The target is a DDE domain-containing protein from Candidatus Calditenuaceae archaeon HR02, possibly a single domain of it: MFMGFLDGLRTPVPVVLYALFLIDDTEVRLGGSSAWFFIAYEPLERKILGMWLSWTRNQLVVERFLRELVRRFGRHPVYADGGSHYLAACKSLGLEHRV

The starting binder is an antibody Fv, numbered sequentially along each chain: VH: EVKLVESGPELKKPGETVKISCKASGFSLPIYSINWVKQAPGKGLKWMGWIIVIIRFLTYADDFKGRFAFSLETSASTAYLQINNLKNEDTATYFCARSEGLRGYMPYWGQGTTLTVSS VL: DIVMTQAPATLSVTPGDRVSLSCRASQSVENYLYWYQQKSHESPRLLLKYASIPLSGIPSRFSGSGSGSDFTLTINSVEPEDVGMYYCQNDYRGTPTFGGGTKLEIK

Computed backbone of the complex, before any changes:
Amino acid sequence: MFMGFLDGLRTPVPVVLYALFLIDDTEVRLGGSSAWFFIAYEPLERKILGMWLSWTRNQLVVERFLRELVRRFGRHPVYADGGSHYLAACKSLGLEHRV
Amino acid sequence: EVKLVESGPELKKPGETVKISCKASGFSLPIYSINWVKQAPGKGLKWMGWIIVIIRFLTYADDFKGRFAFSLETSASTAYLQINNLKNEDTATYFCARSEGLRGYMPYWGQGTTLTVSS
Amino acid sequence: DIVMTQAPATLSVTPGDRVSLSCRASQSVENYLYWYQQKSHESPRLLLKYASIPLSGIPSRFSGSGSGSDFTLTINSVEPEDVGMYYCQNDYRGTPTFGGGTKLEIK
Repeated sequence: MFMGFLDGLRTPVPVVLYALFLIDDTEVRLGGSSAWFFIAYEPLERKILGMWLSWTRNQLVVERFLRELVRRFGRHPVYADGGSHYLAACKSLGLEHRV
Repeated sequence: EVKLVESGPELKKPGETVKISCKASGFSLPIYSINWVKQAPGKGLKWMGWIIVIIRFLTYADDFKGRFAFSLETSASTAYLQINNLKNEDTATYFCARSEGLRGYMPYWGQGTTLTVSS
Repeated sequence: DIVMTQAPATLSVTPGDRVSLSCRASQSVENYLYWYQQKSHESPRLLLKYASIPLSGIPSRFSGSGSGSDFTLTINSVEPEDVGMYYCQNDYRGTPTFGGGTKLEIK
């Protein structure tokens, strides 16, 4: 299901500067298989907060990714597309979802 | 403002190779893809594939697996489309276009490069 | 793969007409649907994202509706400069897929 966080995801102790999560995904082909690439970005700090690969794209996968972001960076508004997986995951975790 | 400027028109013979460039300039967020789109004369738009720039991940549409190669020269902010073993059916306008984030919609387009392949 | 079907293939109208262009997807694309305009000898221009959200600078006469698999681009009052090709596109699976296009022309 989850392939894990990619290398290069380092988080300092949370600072006032983190204000929101911009999250996006796309399908990528890995040999003969498809996977879903997820990225989280903090545009005010111009930082990549995390990258994630999964064999599936659904609410459960997005929830796991969001939980890890919240654990590392605190709770912040989530900017993502209006896809059902983001709507459901944000609602489930009580995070503010913006499109 | 993001701008994409493509290389000039190309006239080629079957069997030759062409390399089309797409130079980007202007303000740019780090997460985007460079797309290539083919439009044969009088025909519609056909997505050829893209490079997700931050991870340098290439995807080719099924019809463009083989003779087509995408590449990047990040130091020059330039993407390339190379077409090997040119065929008459490669006659078309080739657009580069930039997506935002990991999405596939394209708010920024190059002016197009016209390629003519004839004997 | 998701097939995008546009209808009609050609639409001949009089300036001032209200027109609707159809785009249908072979399976649900939710709201991952985009509309482009391409005038003769020009690059495509993104008009609407997520079915209905206009980009900056798009005339208010352009509007979009629909979700799932059935989408409509409406031009409330066609102007002569609106002639050209109109394409829908989805990125539901991440990568773009275009429809065949609708040609808008003036009678």

The site has two characters. The target's Asp24, Asp25, Glu27 and Asp81 form an acidic patch, met by CDR-H3 and the light-chain loops. Its Val28, Phe37, Ile39, Tyr41 and Ile48 offer a hydrophobic surface to the heavy-chain loops. Every structure and outcome here is computed, with no experimental confirmation. Each variant is built on the best design so far, the incumbent, and compared with it.

With heavy-chain leucine 29 to alanine, heavy-chain serine 33 to threonine and light-chain glycine 94 to asparagine, predicted affinity falls. No reliable pose emerges. The leucine only grazed the target's Tyr41, the glycine grazed Thr26 and Glu27, and the serine had no steady partner, so the old contacts offer little explanation.

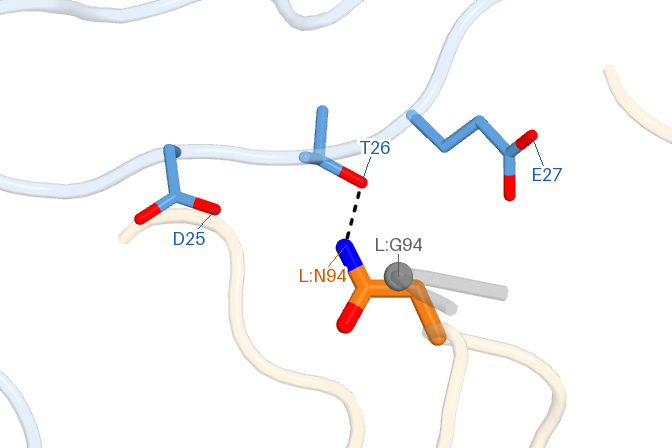
Light-chain glycine 94 to asparagine near Asp25, Thr26 and Glu27, with the old side chain gray, the new one orange and target residues blue. The close-ups each come from a single predicted structure, whose polar contacts are dashed; the description keeps to bonds found in a majority of the models.

Heavy-chain isoleucine 54 to proline is a predicted loss for binding. The isoleucine rested against the target's Ile48, and without it the complex is uncertain. Proline offers less hydrophobic reach and constrains the backbone, either of which could unsettle CDR-H2.

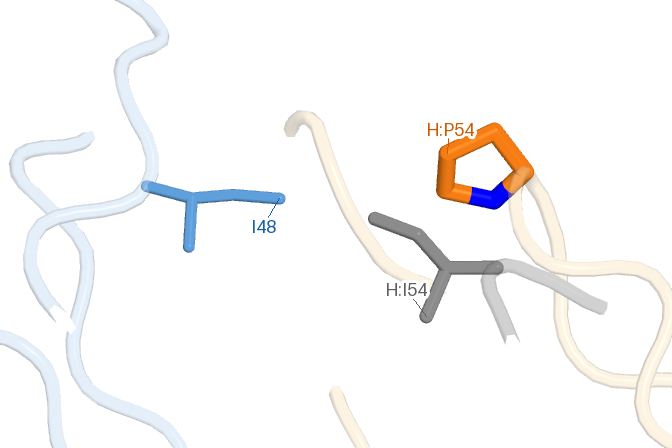
Heavy-chain isoleucine 54 to proline beside the target's Ile48.

Heavy-chain phenylalanine 57 to isoleucine, heavy-chain arginine 103 to glutamine and light-chain tyrosine 32 to serine are predicted to bind worse than the incumbent, with no dependable pose. The phenylalanine lay against the target's Val28 and Arg29, and the tyrosine hydrogen-bonded to Asp81. The arginine formed salt bridges with Asp24, Asp25 and Asp81, which neutral glutamine cannot do. That makes it a suspect, though it is not tested alone.

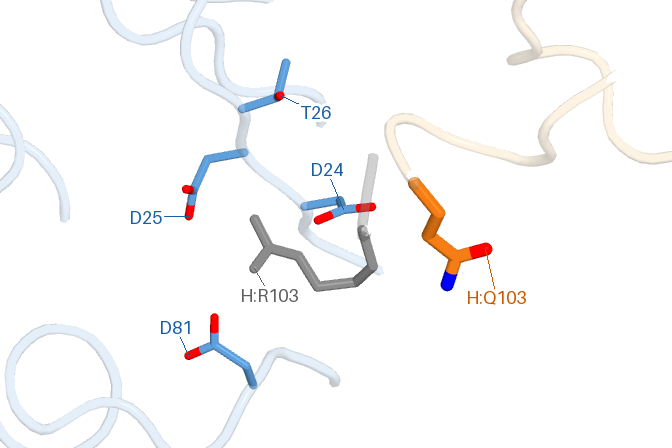
Heavy-chain arginine 103 to glutamine among the target's Asp24, Asp25, Thr26 and Asp81.

With heavy-chain isoleucine 55 to leucine, light-chain tyrosine 32 to lysine and light-chain tyrosine 92 to aspartate, modelled affinity drops and the binder's placement is unclear. These positions previously met the target's Phe37, Asp81 and Arg57, respectively. Both new charges look complementary on paper, but that is not enough in this combination.

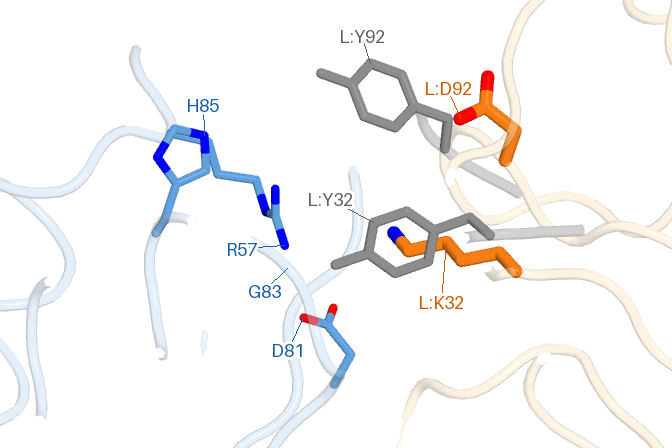
Light-chain tyrosine 32 to lysine and tyrosine 92 to aspartate, with the target's Arg57, Asp81, Gly83 and His85.

Heavy-chain isoleucine 54 to glycine, light-chain glycine 94 to isoleucine and light-chain threonine 95 to tryptophan add up to a predicted loss, without a trustworthy pose. Glycine removes the side chain that met the target's Ile48. The other mutations add bulk where CDR-L3 just brushed Thr26 and Glu27, and may crowd that edge.

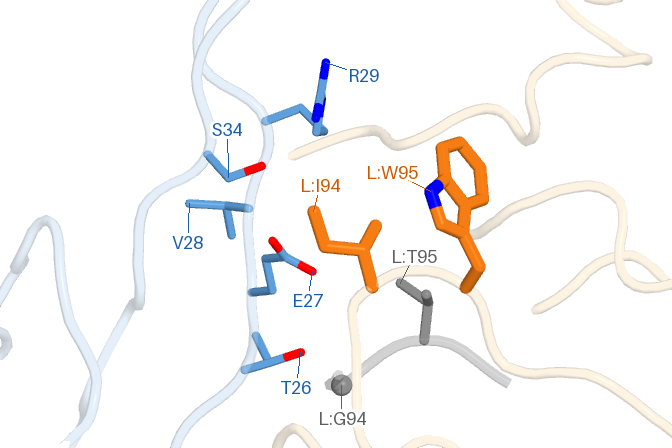
Light-chain glycine 94 to isoleucine and threonine 95 to tryptophan, laid onto the earlier design's pose near the target's Thr26, Glu27 and Val28.

Heavy-chain tyrosine 105 to arginine is predicted to bind far better, and becomes the incumbent. The contacts do not explain why. Neither side chain steadily touches the target, and light-chain Glu30 even loses its hydrogen bonds to the target's Ser84. Extra positive charge in CDR-H3 may suit the acidic patch from a distance.

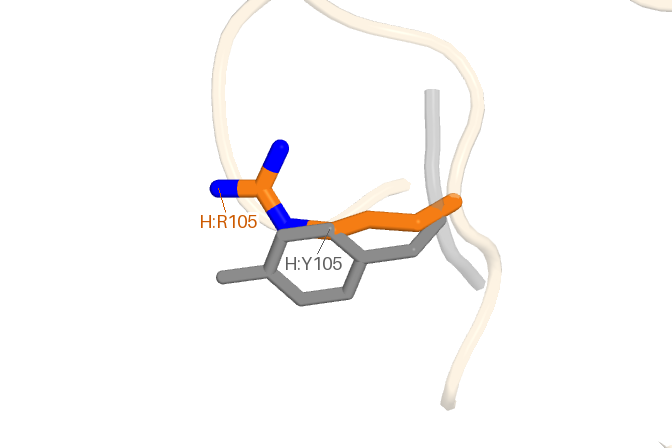
Heavy-chain tyrosine 105 to arginine, with no target residue close enough to draw.

With heavy-chain glycine 101 to leucine, heavy-chain leucine 102 to phenylalanine and light-chain leucine 55 to valine, predicted affinity falls sharply. Heavy-chain Leu101 now presses on the target's Asp24. The phenylalanine stops packing there but adds a backbone hydrogen bond to Thr26, while the light-chain valine stays clear of the target. Added bulk may strain CDR-H3, although the contacts show no obvious fault.

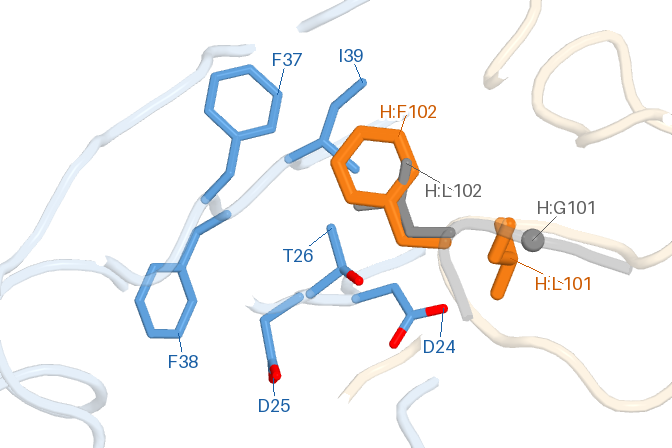
Heavy-chain leucine 102 to phenylalanine and glycine 101 to leucine, against the target's Asp24, Thr26, Phe37 and Ile39.

Heavy-chain leucine 102 to valine, light-chain tyrosine 32 to serine and light-chain tyrosine 50 to leucine are a predicted gain, and all three carry forward. Valine keeps leucine's packing on the target's Asp24, Asp25, Thr26, Phe37 and Ile39, adding a backbone hydrogen bond to Thr26. Serine gives up the hydrogen bond to Asp81, while the new leucine settles against Asp81 and Val99. Heavy-chain Arg105 now forms a salt bridge with the target's Asp24. Smaller side chains may let the loops seat better, but the credit cannot be divided.

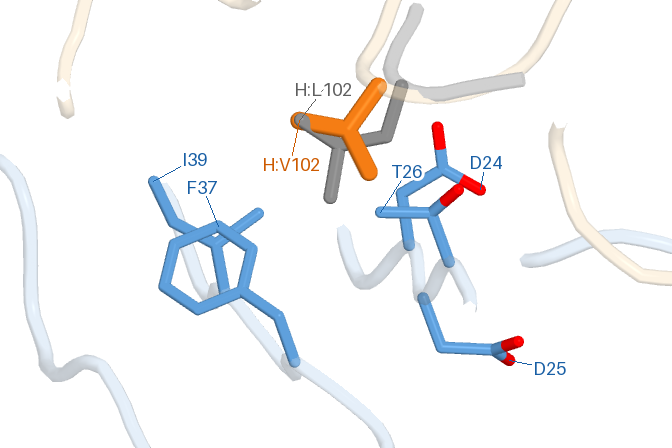
Heavy-chain leucine 102 to valine, with the target's Asp24, Asp25, Thr26, Phe37 and Ile39.

Heavy-chain valine 102 to tyrosine, heavy-chain arginine 103 to valine and light-chain arginine 93 to glutamate come out far worse in prediction, with no settled pose. Both arginines held salt bridges, the light-chain one with the target's Glu27. Glutamate there would face a like charge, and tyrosine may be too large for the space valine filled.

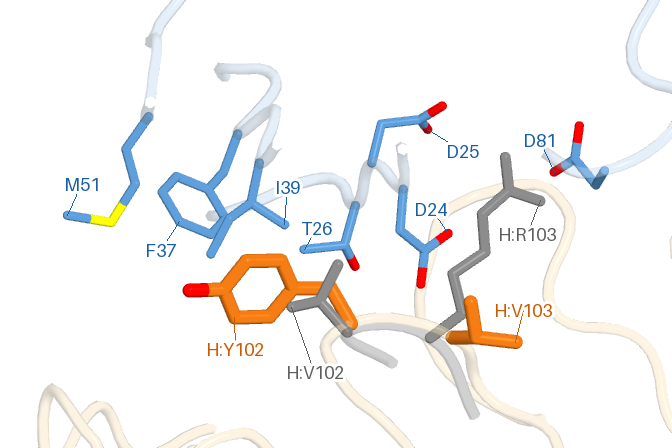
Heavy-chain valine 102 to tyrosine and arginine 103 to valine, laid onto the earlier design's pose near the target's Asp24, Asp25, Phe37 and Asp81.

With light-chain tyrosine 92 to phenylalanine, predicted affinity stays about where it was, and the incumbent is kept. The hydrogen bond to the target's Arg57 comes from the binder's backbone and survives, so the tyrosine's hydroxyl appears dispensable.

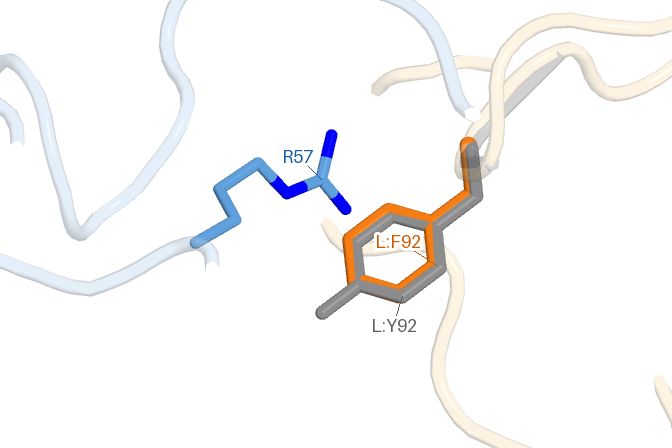
Light-chain tyrosine 92 to phenylalanine beside the target's Arg57.

Heavy-chain isoleucine 31 to methionine, light-chain leucine 50 to aspartate and light-chain threonine 95 to valine are a large predicted loss. Methionine keeps the target's Ile39 and Tyr41 and also reaches Leu22, while valine skims Thr26 as threonine did. Aspartate loses the packing on Asp81 and hardly reaches Val99. A negative charge near the target's Asp81 is the likeliest cost.

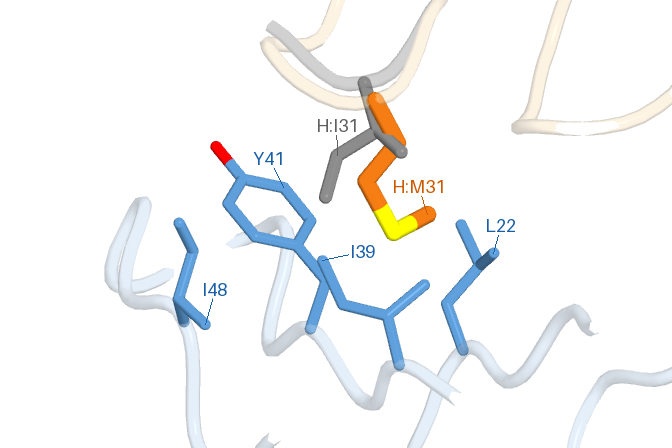
Heavy-chain isoleucine 31 to methionine, with the target's Leu22, Ile39, Tyr41 and Ile48.

Heavy-chain tryptophan 50 to lysine, heavy-chain isoleucine 52 to serine and light-chain arginine 93 to asparagine are predicted to bind far worse, and yield no reliable complex. The heavy-chain pair had only glancing contact around the target's Thr26, though they may support CDR-H2. The arginine lay against Trp36 and paired with Glu27, and asparagine has neither its length nor its charge.

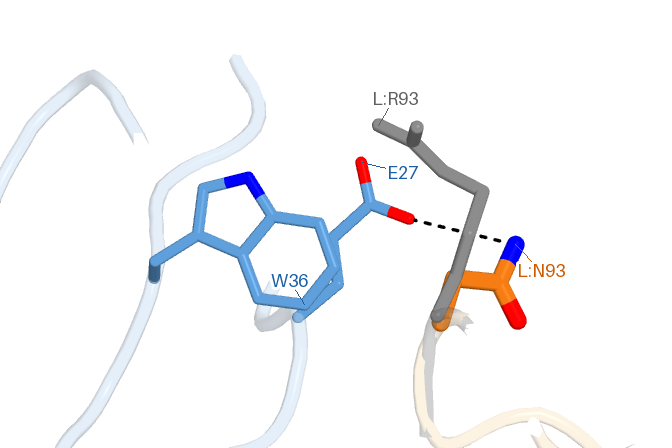
Light-chain arginine 93 to asparagine near the target's Glu27 and Trp36.

With heavy-chain leucine 29 to threonine, heavy-chain arginine 105 to lysine and light-chain glutamate 30 to serine, computed affinity declines. Each mutation gives something up. Threonine loosens contact with the target's Tyr41, and lysine misses the salt bridge to Asp24 despite keeping the charge. The shorter serine drops the hydrogen bonds to Ser84, which the glutamate had regained in the incumbent.

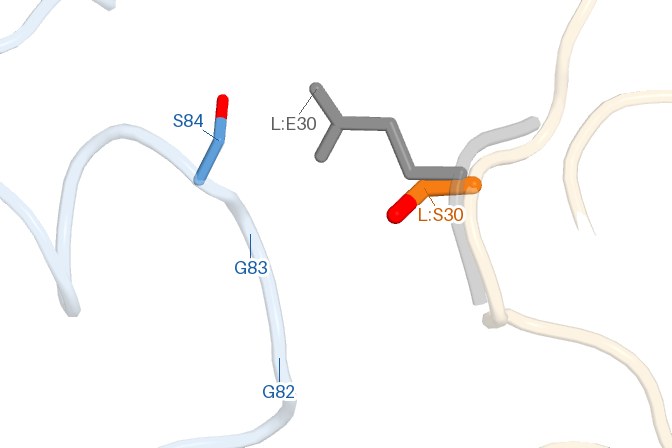
Light-chain glutamate 30 to serine near the target's Gly82, Gly83 and Ser84.

Heavy-chain valine 102 to isoleucine, heavy-chain arginine 103 to lysine and light-chain tyrosine 92 to aspartate are a large loss for predicted binding. Lysine keeps the salt bridges to the target's aspartates, but isoleucine loses Ile39. The new aspartate drops the backbone bond to Arg57 and sits near the like-charged Glu27. Heavy-chain Arg105 also lets go of the target's Asp24, so keeping the charge at heavy-chain 103 does not preserve the surrounding network here.

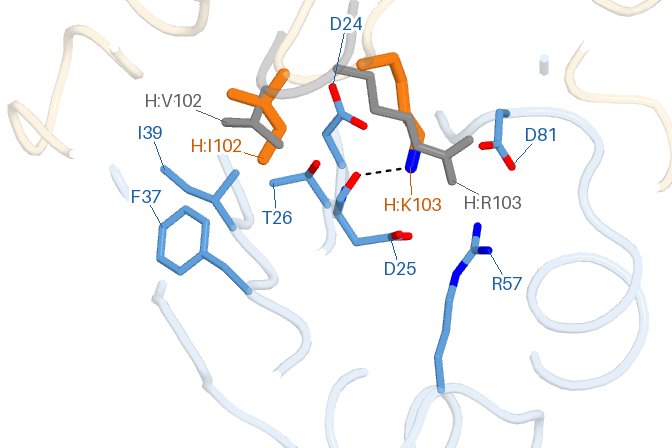
Heavy-chain valine 102 to isoleucine and arginine 103 to lysine, with the target's Asp24, Asp25, Ile39 and Asp81.

Heavy-chain proline 30 to leucine, heavy-chain glycine 101 to phenylalanine and light-chain arginine 93 to tryptophan fare far worse than the incumbent in prediction, with the pose left in doubt. The proline sat on the target's Tyr41, the glycine lay near Asp24 where a ring may not fit, and tryptophan cannot replace the salt bridge to Glu27.

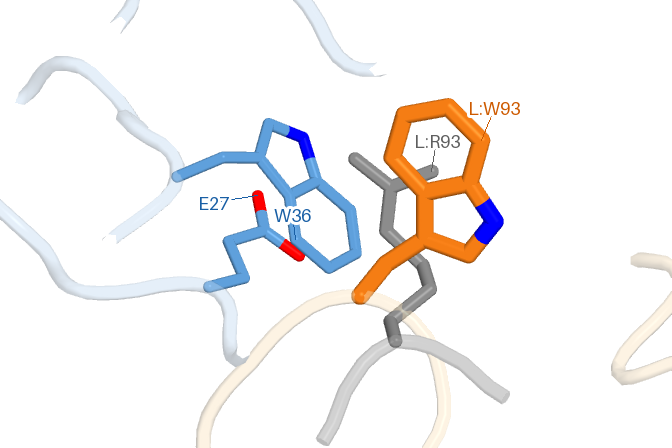
Light-chain arginine 93 to tryptophan near the target's Glu27 and Trp36.

With heavy-chain valine 102 to threonine, predicted affinity falls steeply. This mutation is instructive because it swaps just a methyl for a hydroxyl. Threonine adds hydrogen bonds to the target's Asp24 and Asp25, yet loses packing on both and on Ile39, and heavy-chain Arg103 loses salt bridging to Asp24. The position seems to need nonpolar contact more than extra hydrogen bonds.

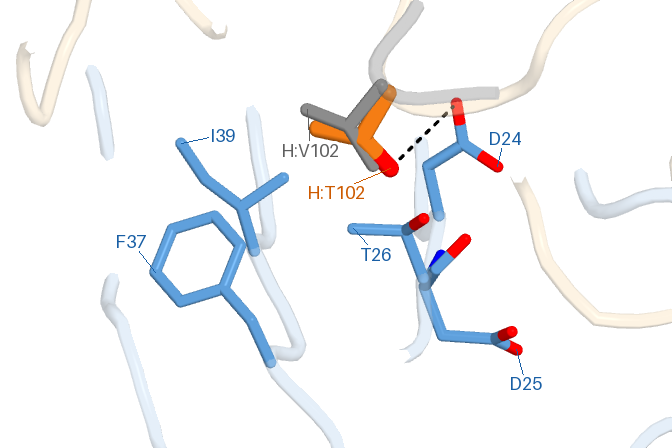
Heavy-chain valine 102 to threonine, with the target's Asp24, Asp25, Thr26, Phe37 and Ile39.

The best design overall combines heavy-chain leucine 102 to valine and tyrosine 105 to arginine with light-chain tyrosine 32 to serine and tyrosine 50 to leucine. It has a confidently modelled interface and is predicted to bind far better than the start: VH: EVKLVESGPELKKPGETVKISCKASGFSLPIYSINWVKQAPGKGLKWMGWIIVIIRFLTYADDFKGRFAFSLETSASTAYLQINNLKNEDTATYFCARSEGVRGRMPYWGQGTTLTVSS VL: DIVMTQAPATLSVTPGDRVSLSCRASQSVENSLYWYQQKSHESPRLLLKLASIPLSGIPSRFSGSGSGSDFTLTINSVEPEDVGMYYCQNDYRGTPTFGGGTKLEIK

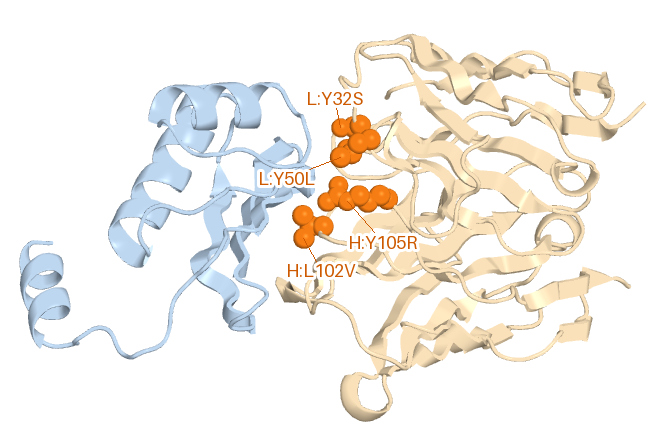
The final complex, with the target pale blue, the binder pale orange and side chains that differ from the start as orange spheres.

The predictions favor a binder that answers the target's acidic patch with arginines: heavy-chain 103 against Asp24, Asp25 and Asp81, heavy-chain 105 near Asp24, and light-chain 93 against Glu27 and Trp36. At heavy-chain 102 they favor a compact nonpolar side chain, valine in the best design, touching Phe37 and Ile39 while its backbone bonds to Asp24 and Thr26.

Around that center, the favored design keeps hydrophobic residues at heavy-chain 29 to 31, 54, 55 and 57, covering the target's Tyr41, Ile39, Ile48, Phe37 and Val28. Light-chain Leu50 rests on the target's Asp81 and Val99, light-chain Glu30 reaches Ser84, and either tyrosine or phenylalanine serves at light-chain 92.

The clearest things to avoid are threonine at heavy-chain 102 and proline at heavy-chain 54, each tested alone. Evidence from combined mutations also argues, less firmly, against bulk at heavy-chain 101 and 102, replacing the three arginines, and new negative charges facing the acidic patch.